# Substitutions in a minibinder against a Burkholderiaceae SCP2 domain-containing protein

Target, an SCP2 domain-containing protein from Burkholderiaceae: MCAICELKIEFNIGHPQALAVAVATREAMESGVLPETPVDGALSNMKLRLAAIDALKGLQSRLEAAVPVSRLMALPDFYVLLIEIGTWGFFHATENGFDPDITPEPPDVTSEKQEDRDVVLVSSEATLTAILDGQLPLDVAFEDSLMVLDAGDAHTQLLHAVLGAAFPEDSKRENNRAVNF

Starting minibinder: NRAQKLRILQDFHPMALAEYLETKAEFKLFKKLFPPGSPLSRKIRKYYRRSLKGYRRFIRNAKREIRKVLA

The two are predicted to dock like this:
């Protein structure tokens, strides 16, 4: 058992994709695609929770900046579930952007039928932070199962379009090109 | 790669199982010390049941993935 492993996982999350995201995240850390997490302790857990909150706020700001509010309001309500701490953000759009004051019920992630589950973006905090920082392309995150969207086809298309607008390939490529030219 | 995935799964599976068993024992002790009936006791019991269900799903999925890799 690796007590000092680079990734702390909450094994009781219950989402059907939590294992796949956890494995992909550990693979990415071992290959150097994602930074390795420090050795755990009580202060490490607090730092991880604060980082998760900052990442969720960052995601909110990027989505609000990327598209008109009318496109945000066309989205389903959705959750972002972070595997390191079992924390989730809830995203409900209004005419004023995402509502910060809603305290929703915990997501239904365990029902077997997809249509009975809430719409959930499953990710590690490490992956979300890397995307926000321009270190990881969004499309690579989805392709490598570092980020998984659990939604019906129509909702998946809407969410991918808004996420793509918030994290365009040209923006990611521009940052990497500046380093690699 | 296949070997890396197998090693990661074989690390996760026993860790999840150990936490599951510890949580199950904690819930058993909680139930012995705190009879049902109060709103707080019901909330804590709901938390434990949700948590244990989550562990069982993770463990089941990890075993399935290990079998797939070894097939």
């Amino acid at each position: 058992m690796c007590a000092i492993c680079e990734l702390k996982i909450e094994f009781n999350i219950g989402h059907p994709q939590a294992l796949a995201v956890a494995v992909a995240t550990r693979e990415a850390m071992e290959s150097g695609v994602l930074p390795e997490t420090p050795v755990d302790g009580a202060l490490s857990n607090m730092k991880l929770r604060l980082a998760a909150i900052d990442a969720l706020k960052g995601l909110q700001s990027r989505l609000e900046a990327a598209v008109p509010v009318s496109r945000l309001m066309a989205l389903p309500d959705f959750y972002v579930l972070l595997i390191e701490i079992g924390t989730w953000g809830f995203f409900h759009a209004t005419e004023n952007g995402f509502d910060p004051d809603i305290t929703p019920e915990p997501p239904d992630v365990t029902s077997e039928k997809q249509e009975d589950r809430d719409v959930v973006l499953v990710s590690s905090e490490a992956t979300l932070t890397a995307i926000l920082d321009g270190q990881l392309p969004l499309d690579v995150a989805f392709e490598d199962s570092l980020m998984v969207l659990d939604a019906g086809d129509a909702h998946t298309q809407l969410l991918h379009a808004v996420l793509g607008a918030a994290f365009p390939e040209d923006s990611k490529r521009e940052n990497n090109r500046a380093v690699n030219f | 790669n296949r070997a890396q995935k197998l090693r990661i799964l074989q690390d996760f599976h026993p860790m999840a199982l150990a936490e599951y068993l510890e949580t199950k024992a904690e819930f058993k002790l909680f139930k012995k010390l705190f009879p049902p009936g109060s709103p707080l006791s019901r909330k804590i019991r709901k938390y434990y049941r949700r948590s244990l269900k989550g562990y069982r799903r993770f463990i089941r999925n990890a075993k399935r993935e290990i079998r797939k890799v070894l097939a």

All structures here are computed, and every effect on binding is a prediction drawn from the modelled interface rather than a measurement.

## 1. N1→R

N1→R, at the binder's N-terminus, is predicted to be harmless but brings no gain. The asparagine only grazes target E27, and the arginine finds no lasting partner despite its complementary charge. The starting sequence remains the working design.

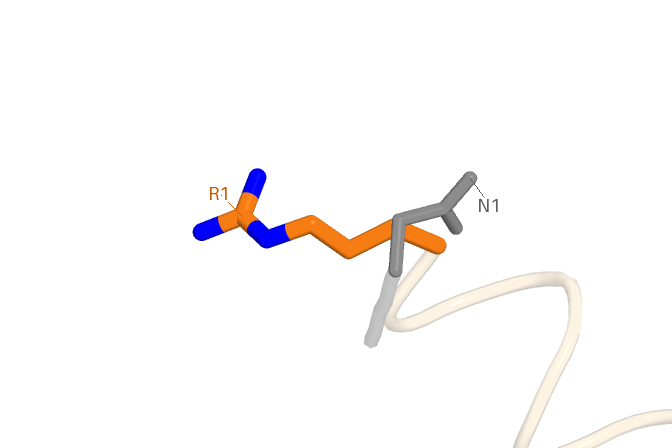
N1→R, with the old side chain gray and the new one orange; target residues, blue in close-ups, are too distant to be drawn here. These views use one predicted model apiece and draw its polar contacts as dashes; the text goes by what most predictions agree on, which may be fewer bonds.

## 2. K5→R

With K5→R in the binder's first helix, the modelled interaction gets stronger. Lysine merely brushes target V23 and E27, whereas arginine packs against V23 and forms a salt bridge with E27. The charge is unchanged, so the benefit probably comes from the reach and broad hydrogen-bonding edge of the guanidinium group. This mutant becomes the working design.

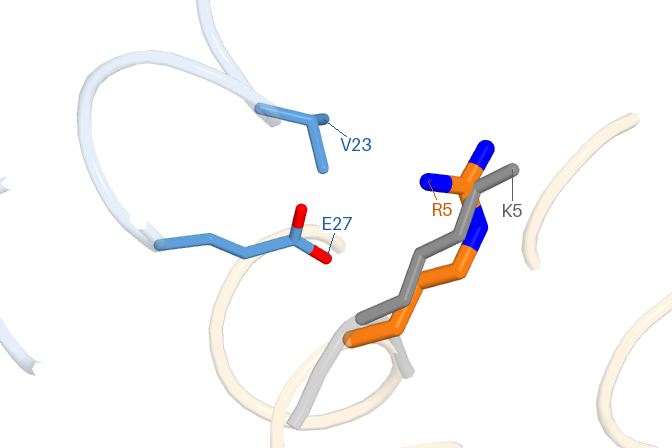
K5→R with target V23 and E27.

## 3. F34→Y

F34→Y, in a binder loop, ranks worse and is dropped. Neither ring makes steady contact with the target, so the contacts do not explain the result. The added hydroxyl may disturb the binder's own packing.

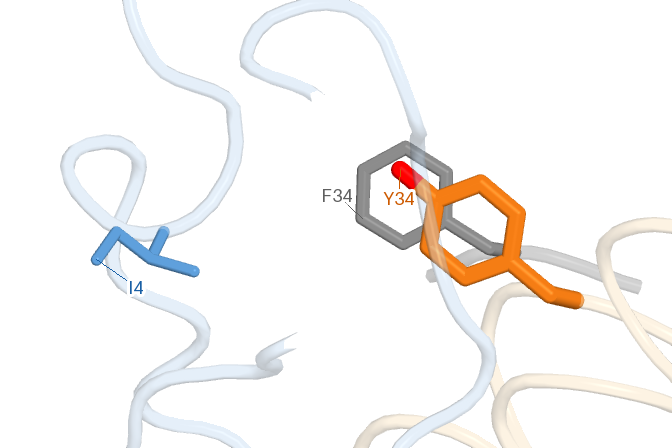
F34→Y with target I4.

## 4. F58→W

F58→W in the binder's second helix gives a predicted loss. Phenylalanine rests on target I13, A18 and L19. Tryptophan keeps A18 and L19 and reaches F11 and A22, but gives up I13, while binder R57 loses its packing against target P16. The larger ring seems to fit this hydrophobic patch less well, and F58 stays.

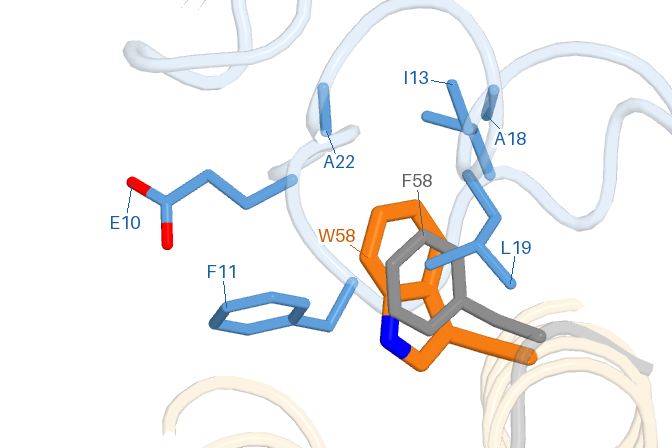
F58→W with target F11, I13, A18, L19 and A22.

## 5. F34→L

The modelled interface deteriorates sharply with the binder loop substitution F34→L, which is discarded. Leucine has no steady target contact either. Since both a smaller and a more polar residue do worse, phenylalanine may support the binder's shape, although the contacts cannot confirm this.

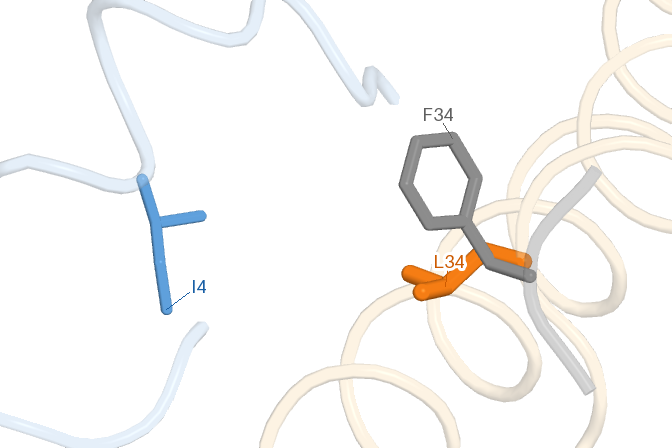
F34→L with target I4.

## 6. R57→N

R57→N in the binder's second helix produces a large predicted loss. Arginine hydrogen-bonds to the target backbone at G14, V109 and T110, packs against P16 and T110, and forms a salt bridge with E112. The short, neutral asparagine only skims G14 and T110, and the binder shifts on the target. R57 appears to anchor the complex and is retained.

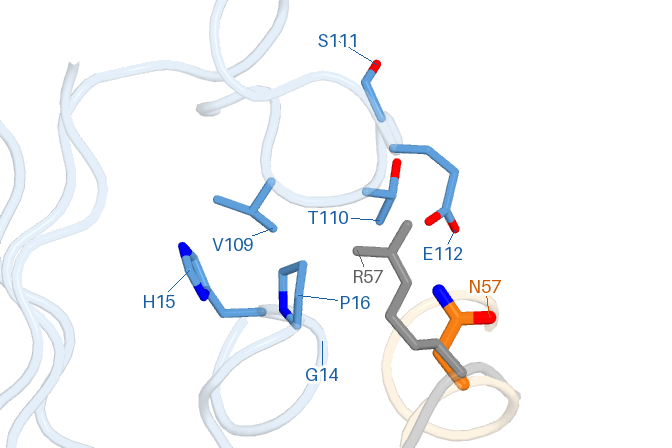
R57→N with target G14, P16, V109, T110 and E112.

## 7. F58→L

F58→L in the binder's second helix ranks far worse and is rejected. Leucine keeps target L19 but loses I13 and A18, and the neighbouring binder R57 loses its bonds to target G14 and E112. New packing of binder Q4 on target E30 and binder R50 on target D108 does not compensate. Together with the tryptophan result, this suggests that phenylalanine has the size and shape to fill the patch while keeping R57 seated.

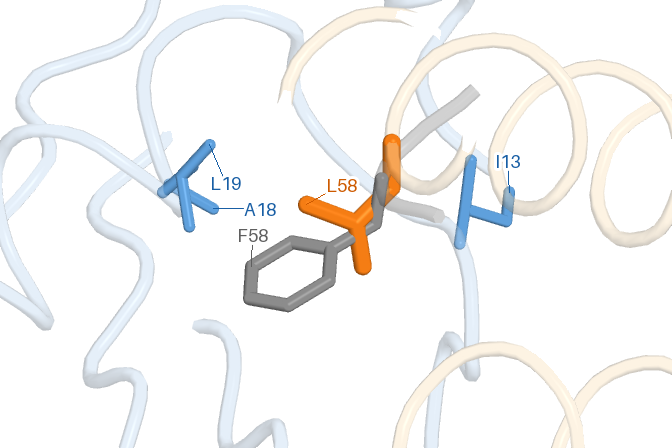
F58→L with target I13, A18 and L19.

## 8. Y55→V

Y55→V, also in the binder's second helix, is predicted to be harmful. Tyrosine lies against target E10 and I13, while valine reaches only I13. The lost contact is a likely cause, and valine also suits a helix less well. The working design keeps Y55.

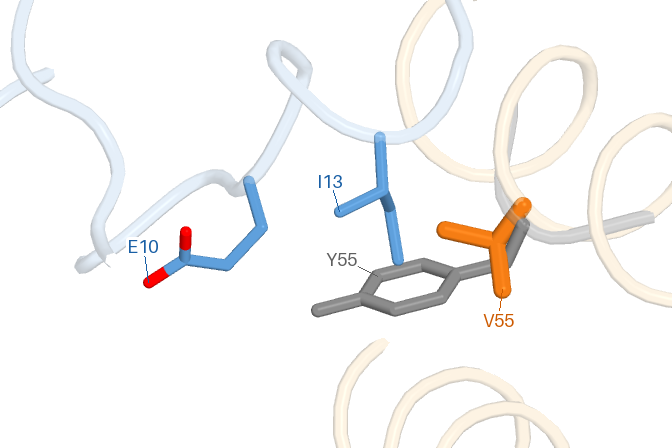
Y55→V with target E10 and I13.

## 9. R7→Y

The modelled interaction gets weaker with R7→Y in the binder's first helix, so R7 stays. Arginine forms a salt bridge with target E30, whereas the uncharged tyrosine makes only glancing contact with target R26 and E30. Binder D11 gains a salt bridge with target R26, but binder R57 loses its own with target E112. A positive charge facing E30 seems preferable.

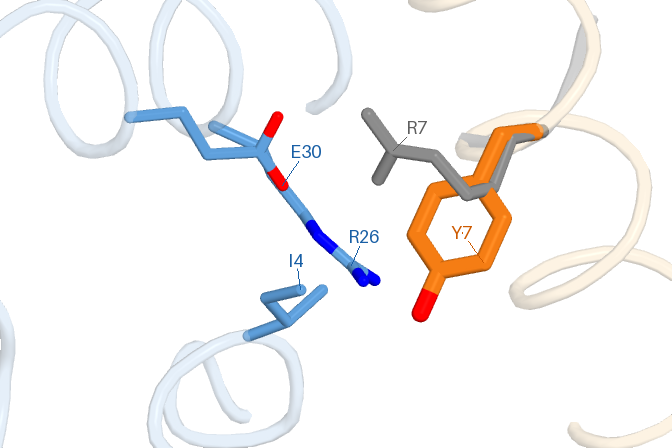
R7→Y with target R26 and E30.

## 10. G54→M

G54→M in the binder's second helix ranks far worse and is not kept. Glycine lies in light contact with target I13, G14 and T110. Methionine packs against target F11, I13 and G14, and binder E26 gains a salt bridge with target K8. These added contacts do not account for the loss; a side chain here may prevent the helix from settling close to the target.

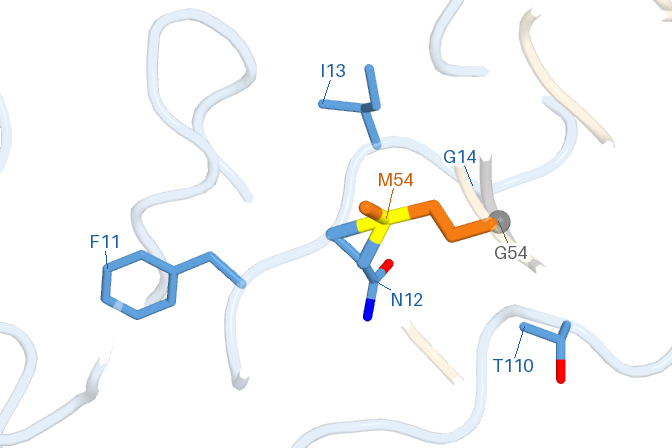
G54→M with target F11, I13, G14 and T110.

## 11. G54→N

G54→N at the same binder position brings a large predicted loss and is discarded. Asparagine presses against target G14, where glycine had only light contact. Binder R57 loses its contacts with target P16 and E112, and binder R7 comes close to the like-charged target R26. As both a hydrophobic and a polar replacement fare badly, lack of room is the simplest inference.

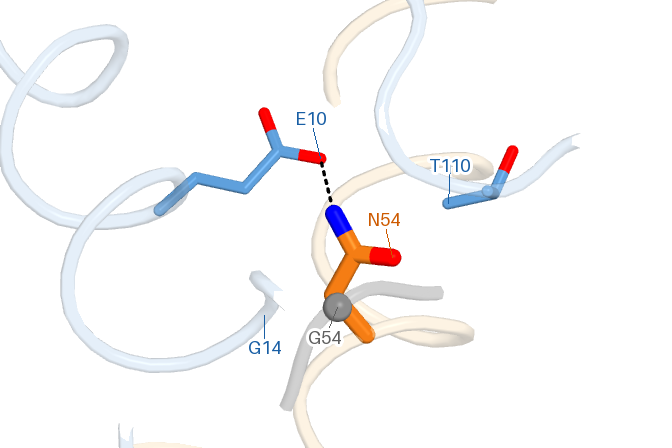
G54→N with target E10, G14 and T110.

## 12. Y55→F

With Y55→F in the binder's second helix, the modelled interface deteriorates, and tyrosine is retained. Like valine, phenylalanine holds on to target I13 but loses E10. This substitution removes only the hydroxyl, suggesting that the polar tip helps the side chain lie against the glutamate, although no hydrogen bond between them is modelled.

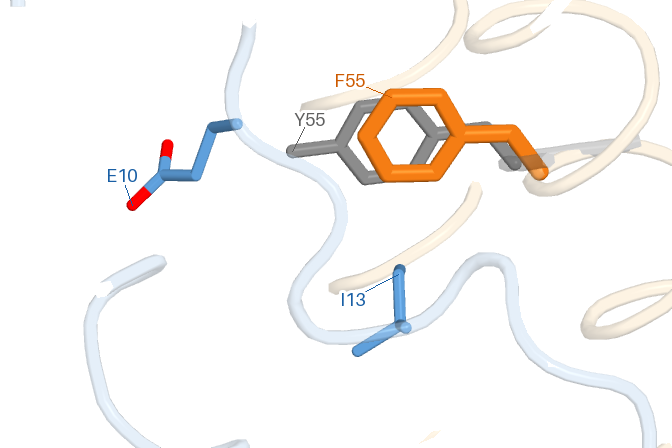
Y55→F with target E10 and I13.

## 13. L9→V

L9→V in the binder's first helix ranks worse and is set aside. Leucine packs against L19 and V23 on a target helix. Valine loses L19 and has only marginal contact with V23, probably because it is too short to span this hydrophobic surface.

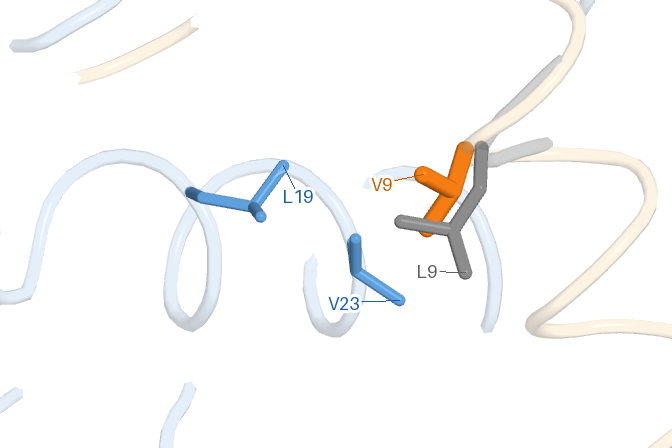
L9→V with target L19 and V23.

## 14. L9→I

L9→I at the same binder site is predicted to be harmful, so leucine stays. Isoleucine keeps target V23 but loses L19. Binder R5 and R57 gain packing on target E27 and G14, respectively, while binder R7 approaches the positive target R26. Isoleucine matches leucine in size, so shape probably matters: both replacements branch close to the backbone, and both miss L19.

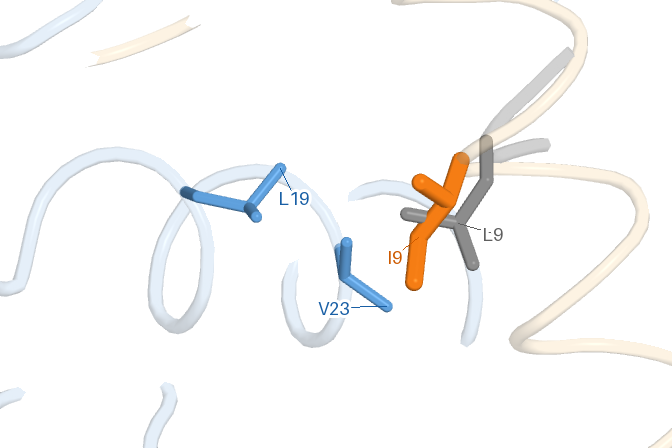
L9→I with target L19 and V23.

## 15. R57→S

R57→S in the binder's second helix makes the modelled interaction much weaker and is dropped. Serine loses arginine's backbone hydrogen bonds and salt bridge and just grazes target P16 and T110. The binder shifts again, with its K46, Y47 and K53 gaining contacts to target P106, F11 and T110, respectively. Both short, neutral replacements point to a need for arginine's length, charge and hydrogen-bond donors.

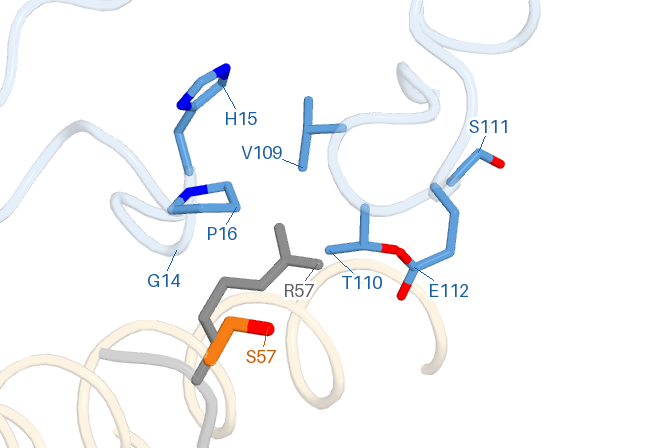
R57→S with target G14, P16, V109, T110 and E112.

## 16. P14→A

P14→A in the binder's first helix gives a predicted gain and joins R5 in the working design. Neither residue has steady contact with the target, so the effect appears indirect. Alanine restores the backbone hydrogen-bond donor that proline lacks, which may make the helix more regular. Elsewhere, binder Y47 gains packing against target F11, while binder R5 loses it against target V23.

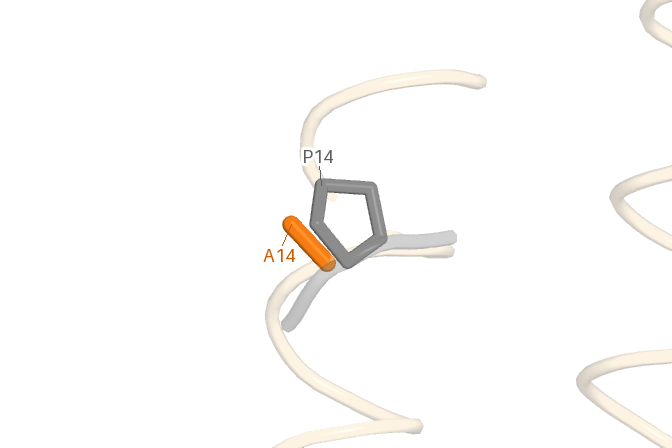
P14→A, with no target residue near enough to be drawn.

## 17. F12→L

The modelled interface improves with F12→L in the binder's first helix, and the substitution enters the working design. Phenylalanine packs against target A22, V23 and R26; leucine keeps these and adds L19. Binder A62 also gains contact with target L19, and binder R50 hydrogen-bonds to the backbone of target P106. The smaller side chain may let the helices nest more closely.

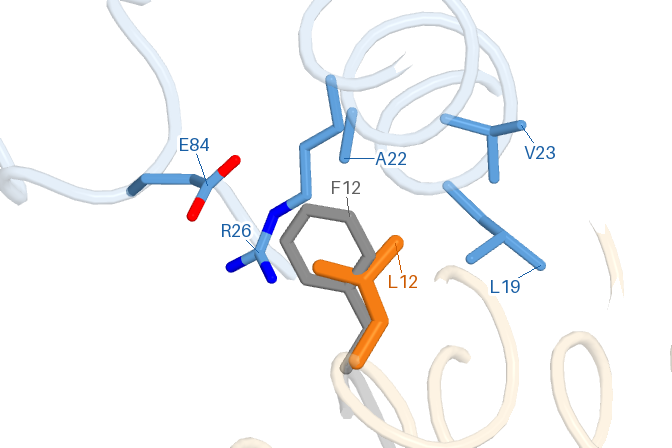
F12→L with target L19, A22, V23 and R26.

## 18. Y47→M

Y47→M in the binder's second helix ranks worse and is not adopted. Tyrosine packs against target I4, F11 and P106 and hydrogen-bonds to E105. Methionine exchanges all of this for contact with target I9. The site seems to suit a broad ring with a polar tip, though this mutant cannot separate the contributions of ring and hydroxyl.

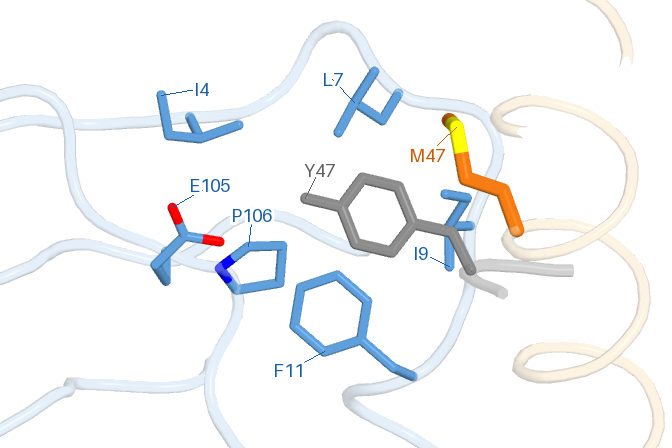
Y47→M with target I4, I9, F11, E105 and P106.

## Final design

The best design combines K5→R, P14→A and F12→L. It ranks far better than the start, and its interface is predicted with confidence.

Final sequence: NRAQRLRILQDLHAMALAEYLETKAEFKLFKKLFPPGSPLSRKIRKYYRRSLKGYRRFIRNAKREIRKVLA

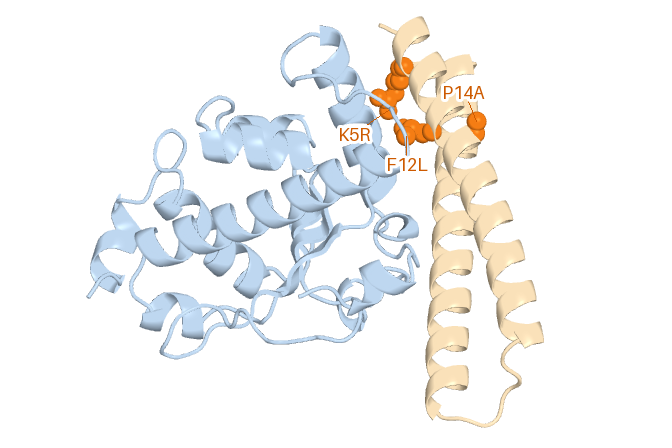
The final complex, with the target pale blue, the binder pale orange and the side chains that differ from the start as orange spheres.

## What the predictions favor against this target

Along the target helix running from L19 to E30, the predictions favor aliphatic packing next to positive charge. Leucines at binder positions 9 and 12 cover target L19 and V23, alongside the untested binder I8. Arginines at positions 5 and 7 pair with target E27 and E30.

On the binder's second helix, the favored anchor is R57, which reaches the backbone of target G14 and T110 and the carboxylate of E112. Beside it, position 58 suits phenylalanine against target I13, A18 and L19, and position 54 suits glycine, apparently for lack of space. Tyrosines at 47 and 55 fit mixed surfaces where hydrophobic target residues adjoin E105 and E10, respectively.

The largest predicted losses argue against shortening binder R57 or F58, adding bulk at G54, or replacing F34 with leucine. Valine or isoleucine at 9, tryptophan at 58 and uncharged tyrosine at 7 are also disfavored. Binder positions without steady target contact matter too: the predictions favor keeping phenylalanine at 34 and using alanine rather than proline at 14.